Interviewer: The target is a calponin-homology (CH) domain-containing protein from Bilateria, possibly just one domain of it: MTLGMIWTIILRFAIQDISVEETSAKEGLLLWCQRKTAPYRNVNVQNFHTSWKDGLALCALIHRHRPDLIDYAKLRKDDPIGNLNTAFEVAEKYLDIPKMLDAEDIVNTPKPDEKAIMTYVSCFYHAFAGAELTSTR

The starting binder is a nanobody, numbered sequentially rather than by an antibody scheme: QVQLVESGGGLVQPGGSLRLSCVASGFPVRLAMMNWFRQAPGKEREFVAGVLGILGLTYYADSVKGRFTVSRDDAKNTVYLQMNSLKPEDTGVYYCKRSYYYGYGSLWGQGTQVTVSS

Co-folded model of the target and the binder:
């Protein structure tokens, strides 16, 4: 019971430290995504728009932290709507991240809305950065 | 005692405005993912808008973009939903929800009724 309160306090400070670098917040989030998806050779995150269109970057991000939630080896680059919807469903069900993007809109827009994607990806950062702090104990 | 208490609902004519409040106790809203959901009679709860963490990033369902604004007062530990240009389809019970993963389950408020009718 009280251990959960202690972990909440620890996570609060860790998140606070990251936000102090506001002039580089976008760059810091991008670097985090790149580091977390580095083991995935079919993922190359360079931005918060076209790099996310095939859905593999989101699925890789989830798989890196929760390999039990996505069968990454079965995913195909040529099914971007399927990949995106897999990530959206898993995030809502297991990570309590609401669906806020539409897979068809992302795939059919040549350059998807950068702010929308960055905001959605930030939800994953908050979910996973906190989990990493608790699990490293 | 960790809780969320919504207020500010009411009856309003189409095109009108309301401001909902969600007062949180027992945890700081500044560190949480705080979401608004709504539930029309006979329908499932649907996401409306949210605000995330220290950076205060906001996000919205397509149906409310440009009409609703979520905001937060960290000193009062309160989340707001400013609803403008209200439509009859905005009618429902509006719930405040804390959603973040630190070994804690999600937390829901009791809801506040919003009715938009001519």
């Amino acid at each position: 019971m009280t251990l959960g309160m202690i972990w909440t306090i620890i996570l609060r400070f860790a998140i606070q430290d990251i936000s102090v670098e506001e002039t580089s917040a976008k760059e810091g989030l991008l670097l985090w995504c790149q580091r977390k998806t580095a083991p995935y050779r079919n993922v190359n995150v360079q931005n918060f728009h076209t790099s996310w269109k095939d859905g593999l970057a989101l699925c890789a991000l989830i798989h890196r932290h929760r390999p039990d939630l996505i069968d990454y080896a079965k995913l195909r680059k040529d099914d971007p709507i399927g990949n995106l919807n897999t990530a959206f469903e898993v995030a809502e069900k297991y990570l309590d991240i609401p669906k806020m993007l539409d897979a068809e809109d992302i795939v059919n827009t040549p350059k998807p809305d950068e702010k929308a994607i960055m905001t959605y990806v930030s939800c994953f950062y908050h979910a996973f950065a906190g989990a990493e702090l608790t699990s490293t104990r | 005692q960790v809780q969320l208490v919504e207020s500010g609902g009411g009856l309003v004519q189409p095109g009108g405005s309301l401001r909902l409040s969600c007062v949180a106790s027992g945890f700081p809203v500044r560190l949480a993912m705080m979401n608004w959901f709504r539930q029309a009679p006979g329908k499932e709860r649907e996401f409306v808008a949210g605000v995330l963490g220290i950076l205060g990033l906001t996000y919205y369902a397509d149906s409310v973009k440009g009409r609703f604004t979520v905001s937060r007062d960290d000193a009062k530990n309160t989340v707001y939903l400013q609803m403008n240009s209200l439509k009859p389809e905005d009618t429902g019970v509006y719930y405040c929800k804390r959603s973040y993963y630190y070994g804690y389950g999600s937390l829901w408020g009791q809801g506040t009724q919003v009715t938009v009718s001519s």

How does it sit?

Designer: All structures and binding effects here are computed predictions, not laboratory measurements. In CDR2, binder L52 rests on target helix residues S122, C123 and H126, Y59 lies against target M100, T119 and C123, and I54 meets target I15. M33 in CDR1 also reaches target C123. Along a target loop, framework F47 covers P98, while target D96 forms a salt bridge with binder K97 and touches binder S99, both in CDR3.

Interviewer: With that design as the parent, should L55Y+Y59I bind worse?

Designer: Yes, it is predicted to bind far worse. Binder L55 only grazes target S19 and A25, whereas Y59 is well packed. Losing that ring may matter, but the variant has no reliable placement, and the two effects cannot be separated.

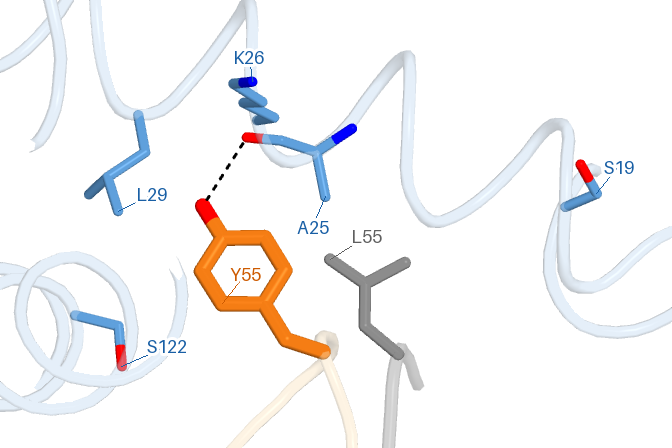
L55Y near target S19, A25 and S122, with the old side chain gray, the new one orange and target residues blue. These views use one predicted model apiece and draw its polar contacts as dashes; the text goes by what most predictions agree on, which may be fewer bonds.

Interviewer: Is the interaction likely to be reinforced by L52G+Y100N?

Designer: No, it is predicted to be severely undermined, with no convincing bound arrangement. Binder Y100 hardly touches target D96, so I suspect the glycine, which removes the side chain lying across target S122, C123 and H126.

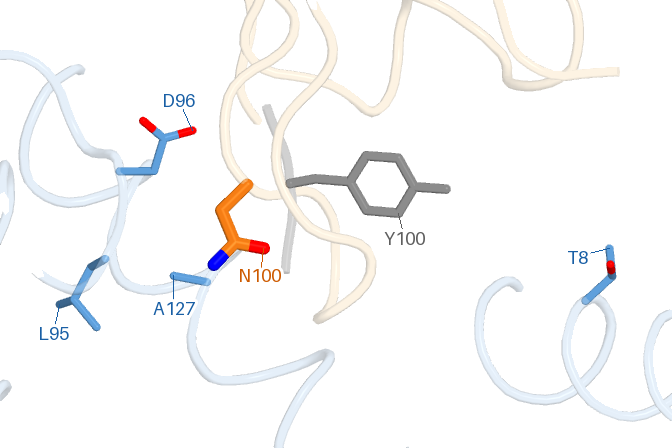
Y100N beside target L95, D96 and A127.

Interviewer: Could M33W+L55R cost the binder some grip?

Designer: Yes, the modelled grip loosens greatly. Tryptophan may be too bulky where binder M33 meets target C123, and arginine brings a charge near target S19 and A25. Without a dependable complex, either explanation is possible.

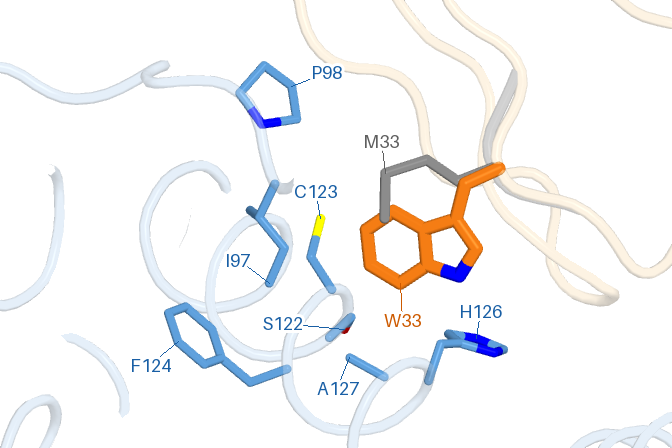
M33W laid onto the parent's pose, among target P98, C123 and H126.

Interviewer: Does R30S+I54V compromise recognition?

Designer: Yes, predicted recognition is badly compromised, and the binder's position becomes uncertain. Binder R30 has no steady partner, while I54 leans on target I15. The shorter valine might lose that contact, though this pair cannot establish it.

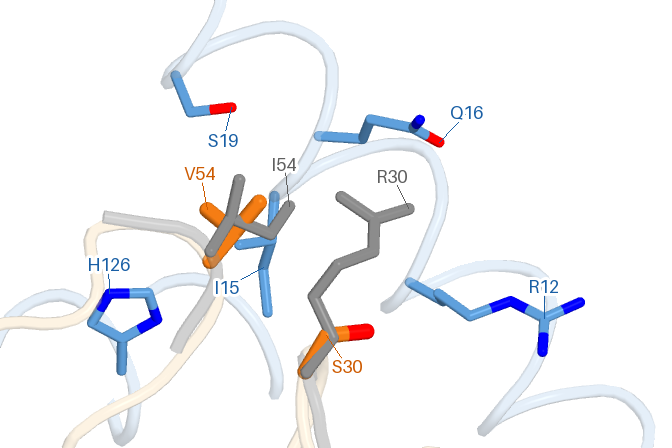
R30S+I54V laid onto the parent's pose, near target R12, I15 and Q16.

Interviewer: Does L31D outperform the parent?

Designer: No, it is predicted to underperform by a wide margin, with no trustworthy pose. Binder L31 brushes target R12, so an acid might look attractive. But a nearby arginine guarantees no salt bridge, and stripping water from a carboxylate can be costly.

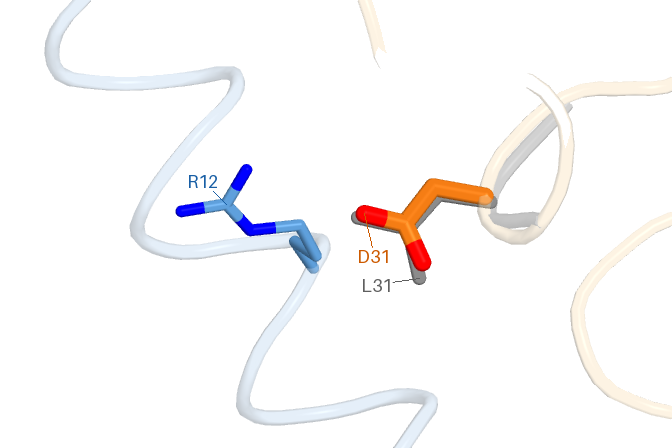
L31D laid onto the parent's pose, beside target R12.

Interviewer: What does N35I+Y104D do to binding strength?

Designer: Computed strength falls sharply, and no clear docking emerges. Binder N35 only skims target P98, and Y104 has no lasting contact, so the contacts do not explain this loss.

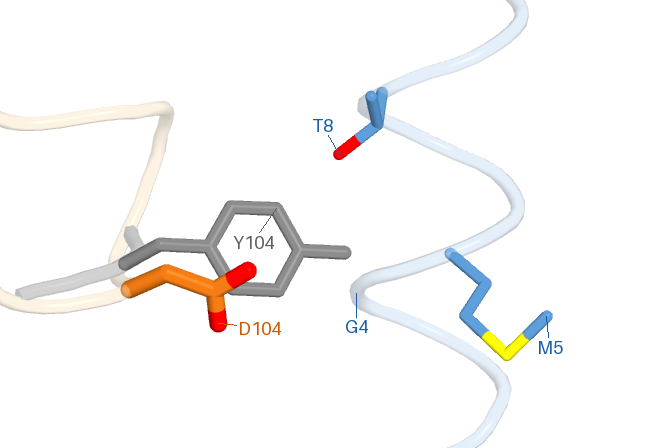
Y104D laid onto the parent's pose, near target G4, M5 and T8.

Interviewer: Should R30Q+M33Y bind worse than the parent?

Designer: Yes, far worse in the prediction, with no settled placement. Binder R30 has no steady contact to lose. A rigid ring may fit poorly where the flexible M33 meets target C123, although that substitution is not isolated.

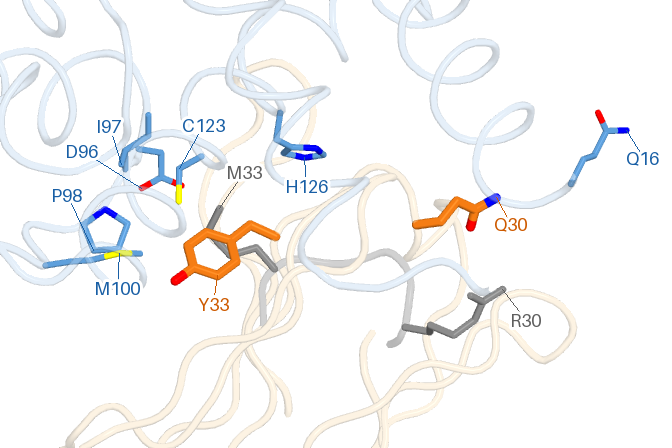
R30Q+M33Y with target Q16, P98, C123 and H126.

Interviewer: Is Y101G likely to reinforce the interaction?

Designer: Yes, it is predicted to reinforce it greatly, and this becomes the parent. Binder Y101 merely grazes target A127, and glycine only brushes target H126 and A127, but the pose shifts. Binder M33 gains target P98, and binder Y102 settles against target H126 with a backbone-to-backbone hydrogen bond, while I54 leaves target I15. Removing the ring, or adding glycine's backbone freedom, plausibly lets the neighbours seat better.

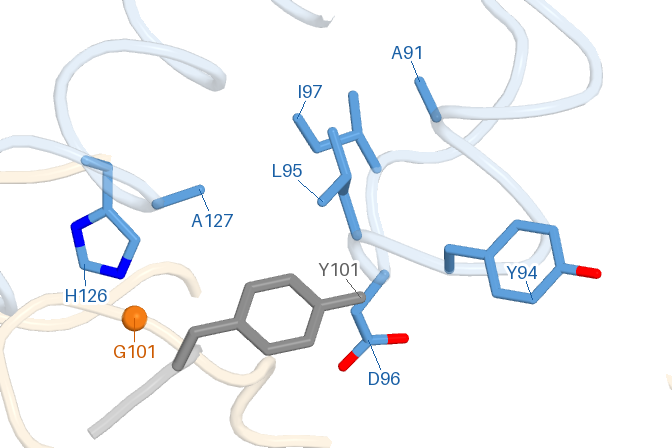
Y101G near target D96, H126 and A127.

Interviewer: Could I54T+Y102H cost some of that grip?

Designer: No, the predicted grip tightens, and both substitutions carry forward. Binder position 54 has no steady contact either way, and histidine keeps the tyrosine's packing and backbone bond with target H126. As the pose shifts, binder Y100 comes to rest on target D96. That may be the benefit, but neither substitution can claim it alone.

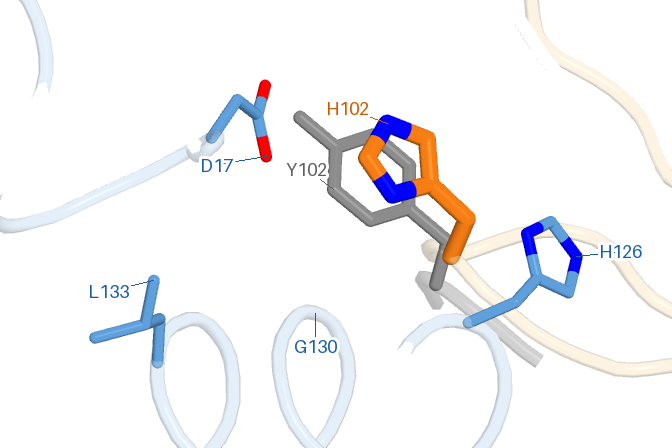
Y102H beside target H126, G130 and L133.

Interviewer: Does Y100S+G105P compromise recognition?

Designer: No, modelled recognition improves, making this the parent. Binder S100 keeps the backbone hydrogen bond and packing with target D96 and adds a side-chain hydrogen bond, a natural role for a small hydroxyl beside a carboxylate. In the shifted pose, binder S99 bonds to that aspartate's backbone and M33 gains target I97, though H102 loses its hold on target H126. Binder P105 makes no steady contact but might contribute by stiffening the loop.

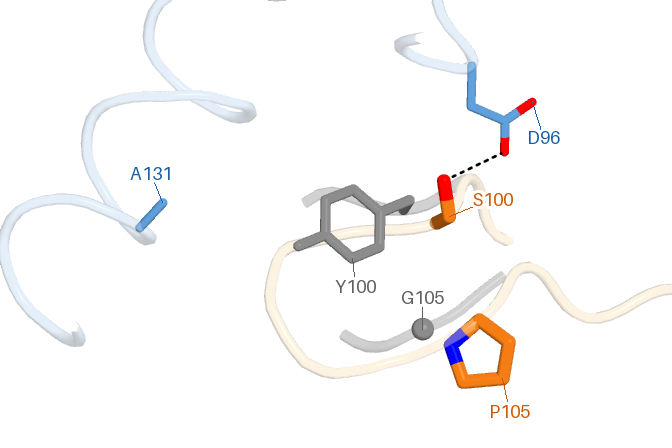
Y100S+G105P with target D96 and A131.

Interviewer: Does Y104T outperform this parent?

Designer: No, they are predicted to perform alike, so the parent stays. Binder Y104 scarcely touches target H126, and threonine finds no regular partner. Binder H102 picks up target F128, without evident benefit.

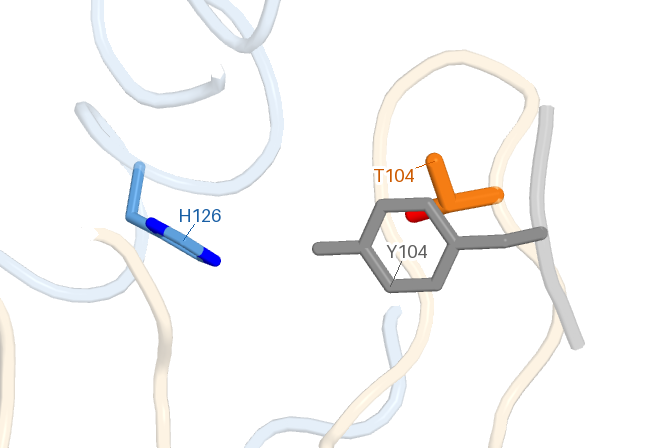
Y104T near target H126.

Interviewer: How does L57I+S106K affect binding strength?

Designer: Expected strength decreases. Binder position 57 still rests on target T119, and position 106 still just brushes target D96. The pose shifts, and binder H102 even gains packing and a hydrogen bond with target H126, so the contacts leave the decline unexplained.

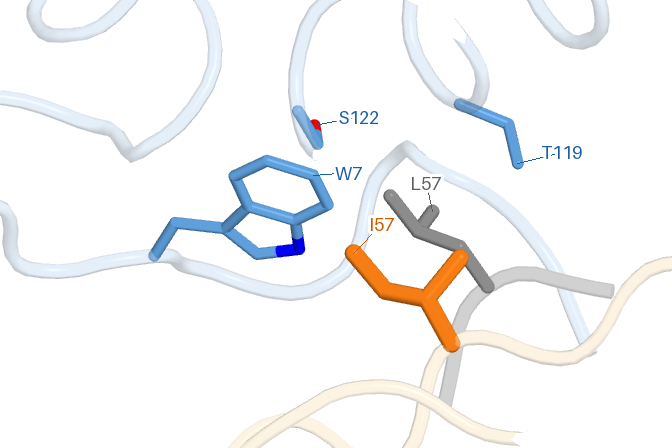
L57I beside target W7, T119 and S122.

Interviewer: Should H102Y bind worse than the parent?

Designer: No, it is predicted to bind about the same, and histidine stays. The pose moves, and tyrosine lies against target A131, which histidine only grazes. That extra packing apparently brings no net gain.

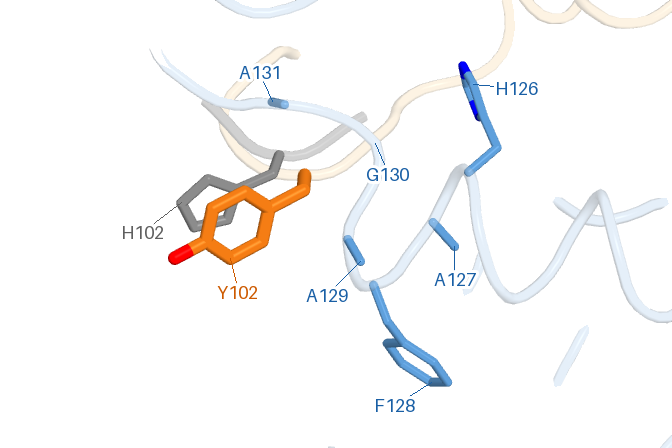
H102Y near target H126, F128 and A131, with the parent laid onto the new pose.

Interviewer: Is L55E+H102Y likely to reinforce the interaction?

Designer: No, it is expected to undermine it. In this parent, binder L55 nestles against target I18, and glutamate loses that contact, while Y102 only skims target A127. Since H102Y alone is neutral in the previous round, L55E is the likelier cause: a charge is a poor partner for isoleucine.

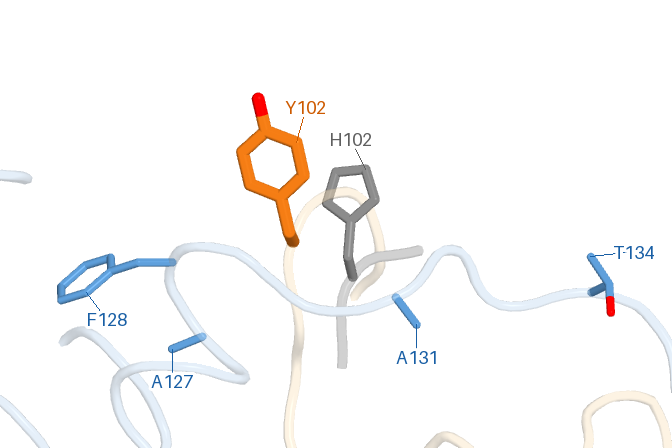
H102Y with target A127, F128 and A131.

Interviewer: Could L31I+L52A cost the binder some grip?

Designer: Yes, the computed grip loosens drastically. Alanine gives up binder L52's contacts with target S122, C123 and H126. The pose shifts, with binder position 31 moving from the edge of target H126 onto target L11. Binder Y59 gains target C123, and H102 and Y104 reach target W7, yet none of this compensates. As with L52G, I suspect the missing leucine, though neither round isolates it.

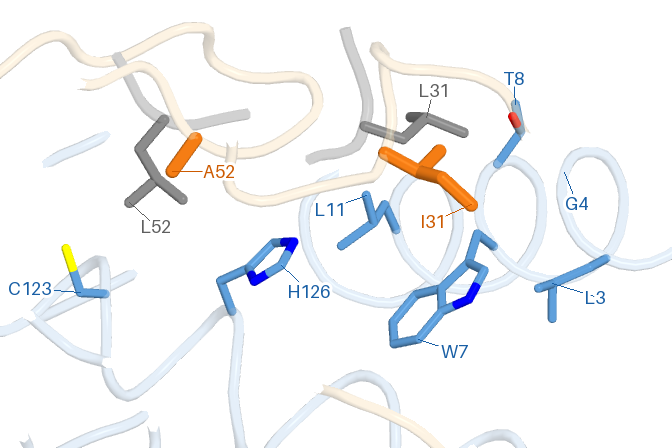
L31I+L52A with target W7, L11, C123 and H126.

Interviewer: Does M33Y+L55M compromise recognition?

Designer: Yes, predicted recognition suffers severely, leaving no credible pose. Binder M33 now fits among target I97, P98, C123 and H126, where tyrosine may be too wide. Methionine for binder L55, against target I18, looks milder but could contribute.

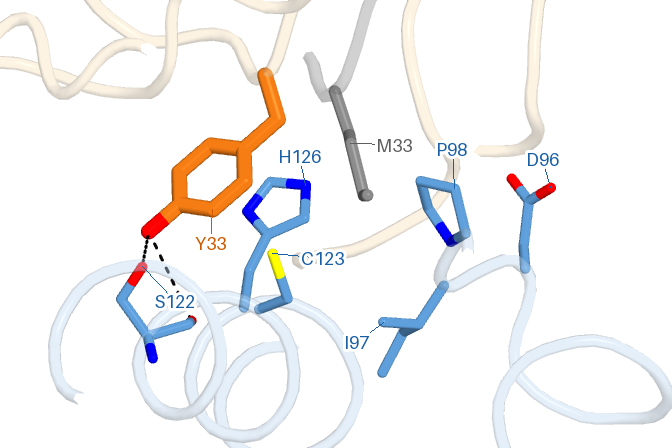
M33Y among target I97, P98, C123 and H126.

Interviewer: Does Y59L+S106L outperform the parent?

Designer: No, it is predicted to fall far short and cannot be placed reliably. Binder Y59 spans target M100 and T119, which leucine may cover less well. The other substitution puts a hydrophobic group where binder S106 brushes target D96, so either could hurt.

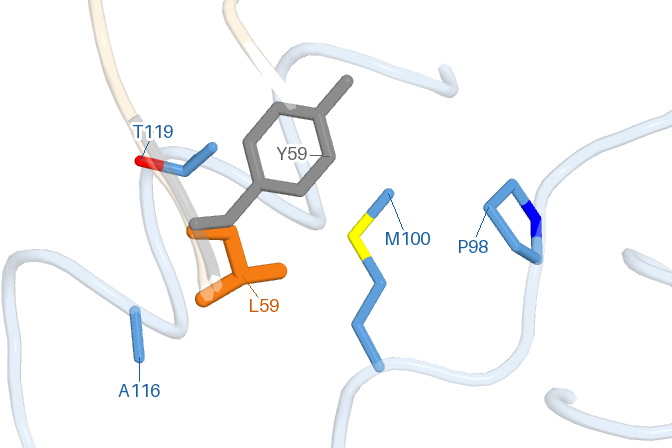
Y59L beside target P98, M100 and T119.

Interviewer: What is the impact of S99R on binding strength?

Designer: Predicted strength drops steeply, with no well-defined complex. Binder S99 tucks against target D96 and hydrogen-bonds to its backbone. Arginine offers a complementary charge, but probably cannot fit that close arrangement.

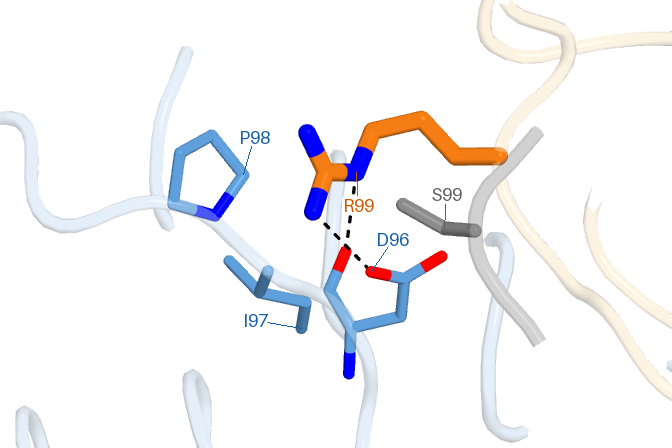
S99R beside target D96, I97 and P98.

Interviewer: Which design comes out best overall?

Designer: The one carrying I54T+Y100S+Y101G+Y102H+G105P, predicted to bind far better than the start, with a confidently modelled interface: QVQLVESGGGLVQPGGSLRLSCVASGFPVRLAMMNWFRQAPGKEREFVAGVLGTLGLTYYADSVKGRFTVSRDDAKNTVYLQMNSLKPEDTGVYYCKRSSGHGYPSLWGQGTQVTVSS

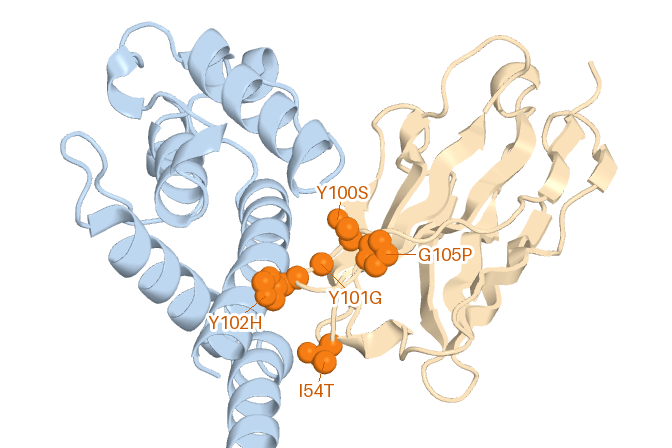
The whole final complex, with the target pale blue, the binder pale orange and side chains that differ from the start as orange spheres.

Interviewer: So what does this target want from a binder?

Designer: The predictions favor hydrophobic cover over its helices and the adjoining loop. That means leucine at binder 52 on target S122, C123 and H126, and flexible methionine at binder 33 between that helix and target I97 and P98. Around them, binder F47 covers target P98, Y59 spans target M100 and T119, and leucines 55 and 57 meet target I18 and T119, respectively.

They also favor a polar cluster around target D96, with binder K97 supplying the salt bridge and small serines at 99 and 100 the hydrogen bonds. Next to these, glycine at binder 101 is the one gain traced to a single substitution.

They disfavor arginine at binder 99 and, in the starting design, aspartate at 31. On the less certain evidence of paired substitutions, they also argue against aromatic rings at 33, shrinking 52, a charge at 55 and removing the ring at 59.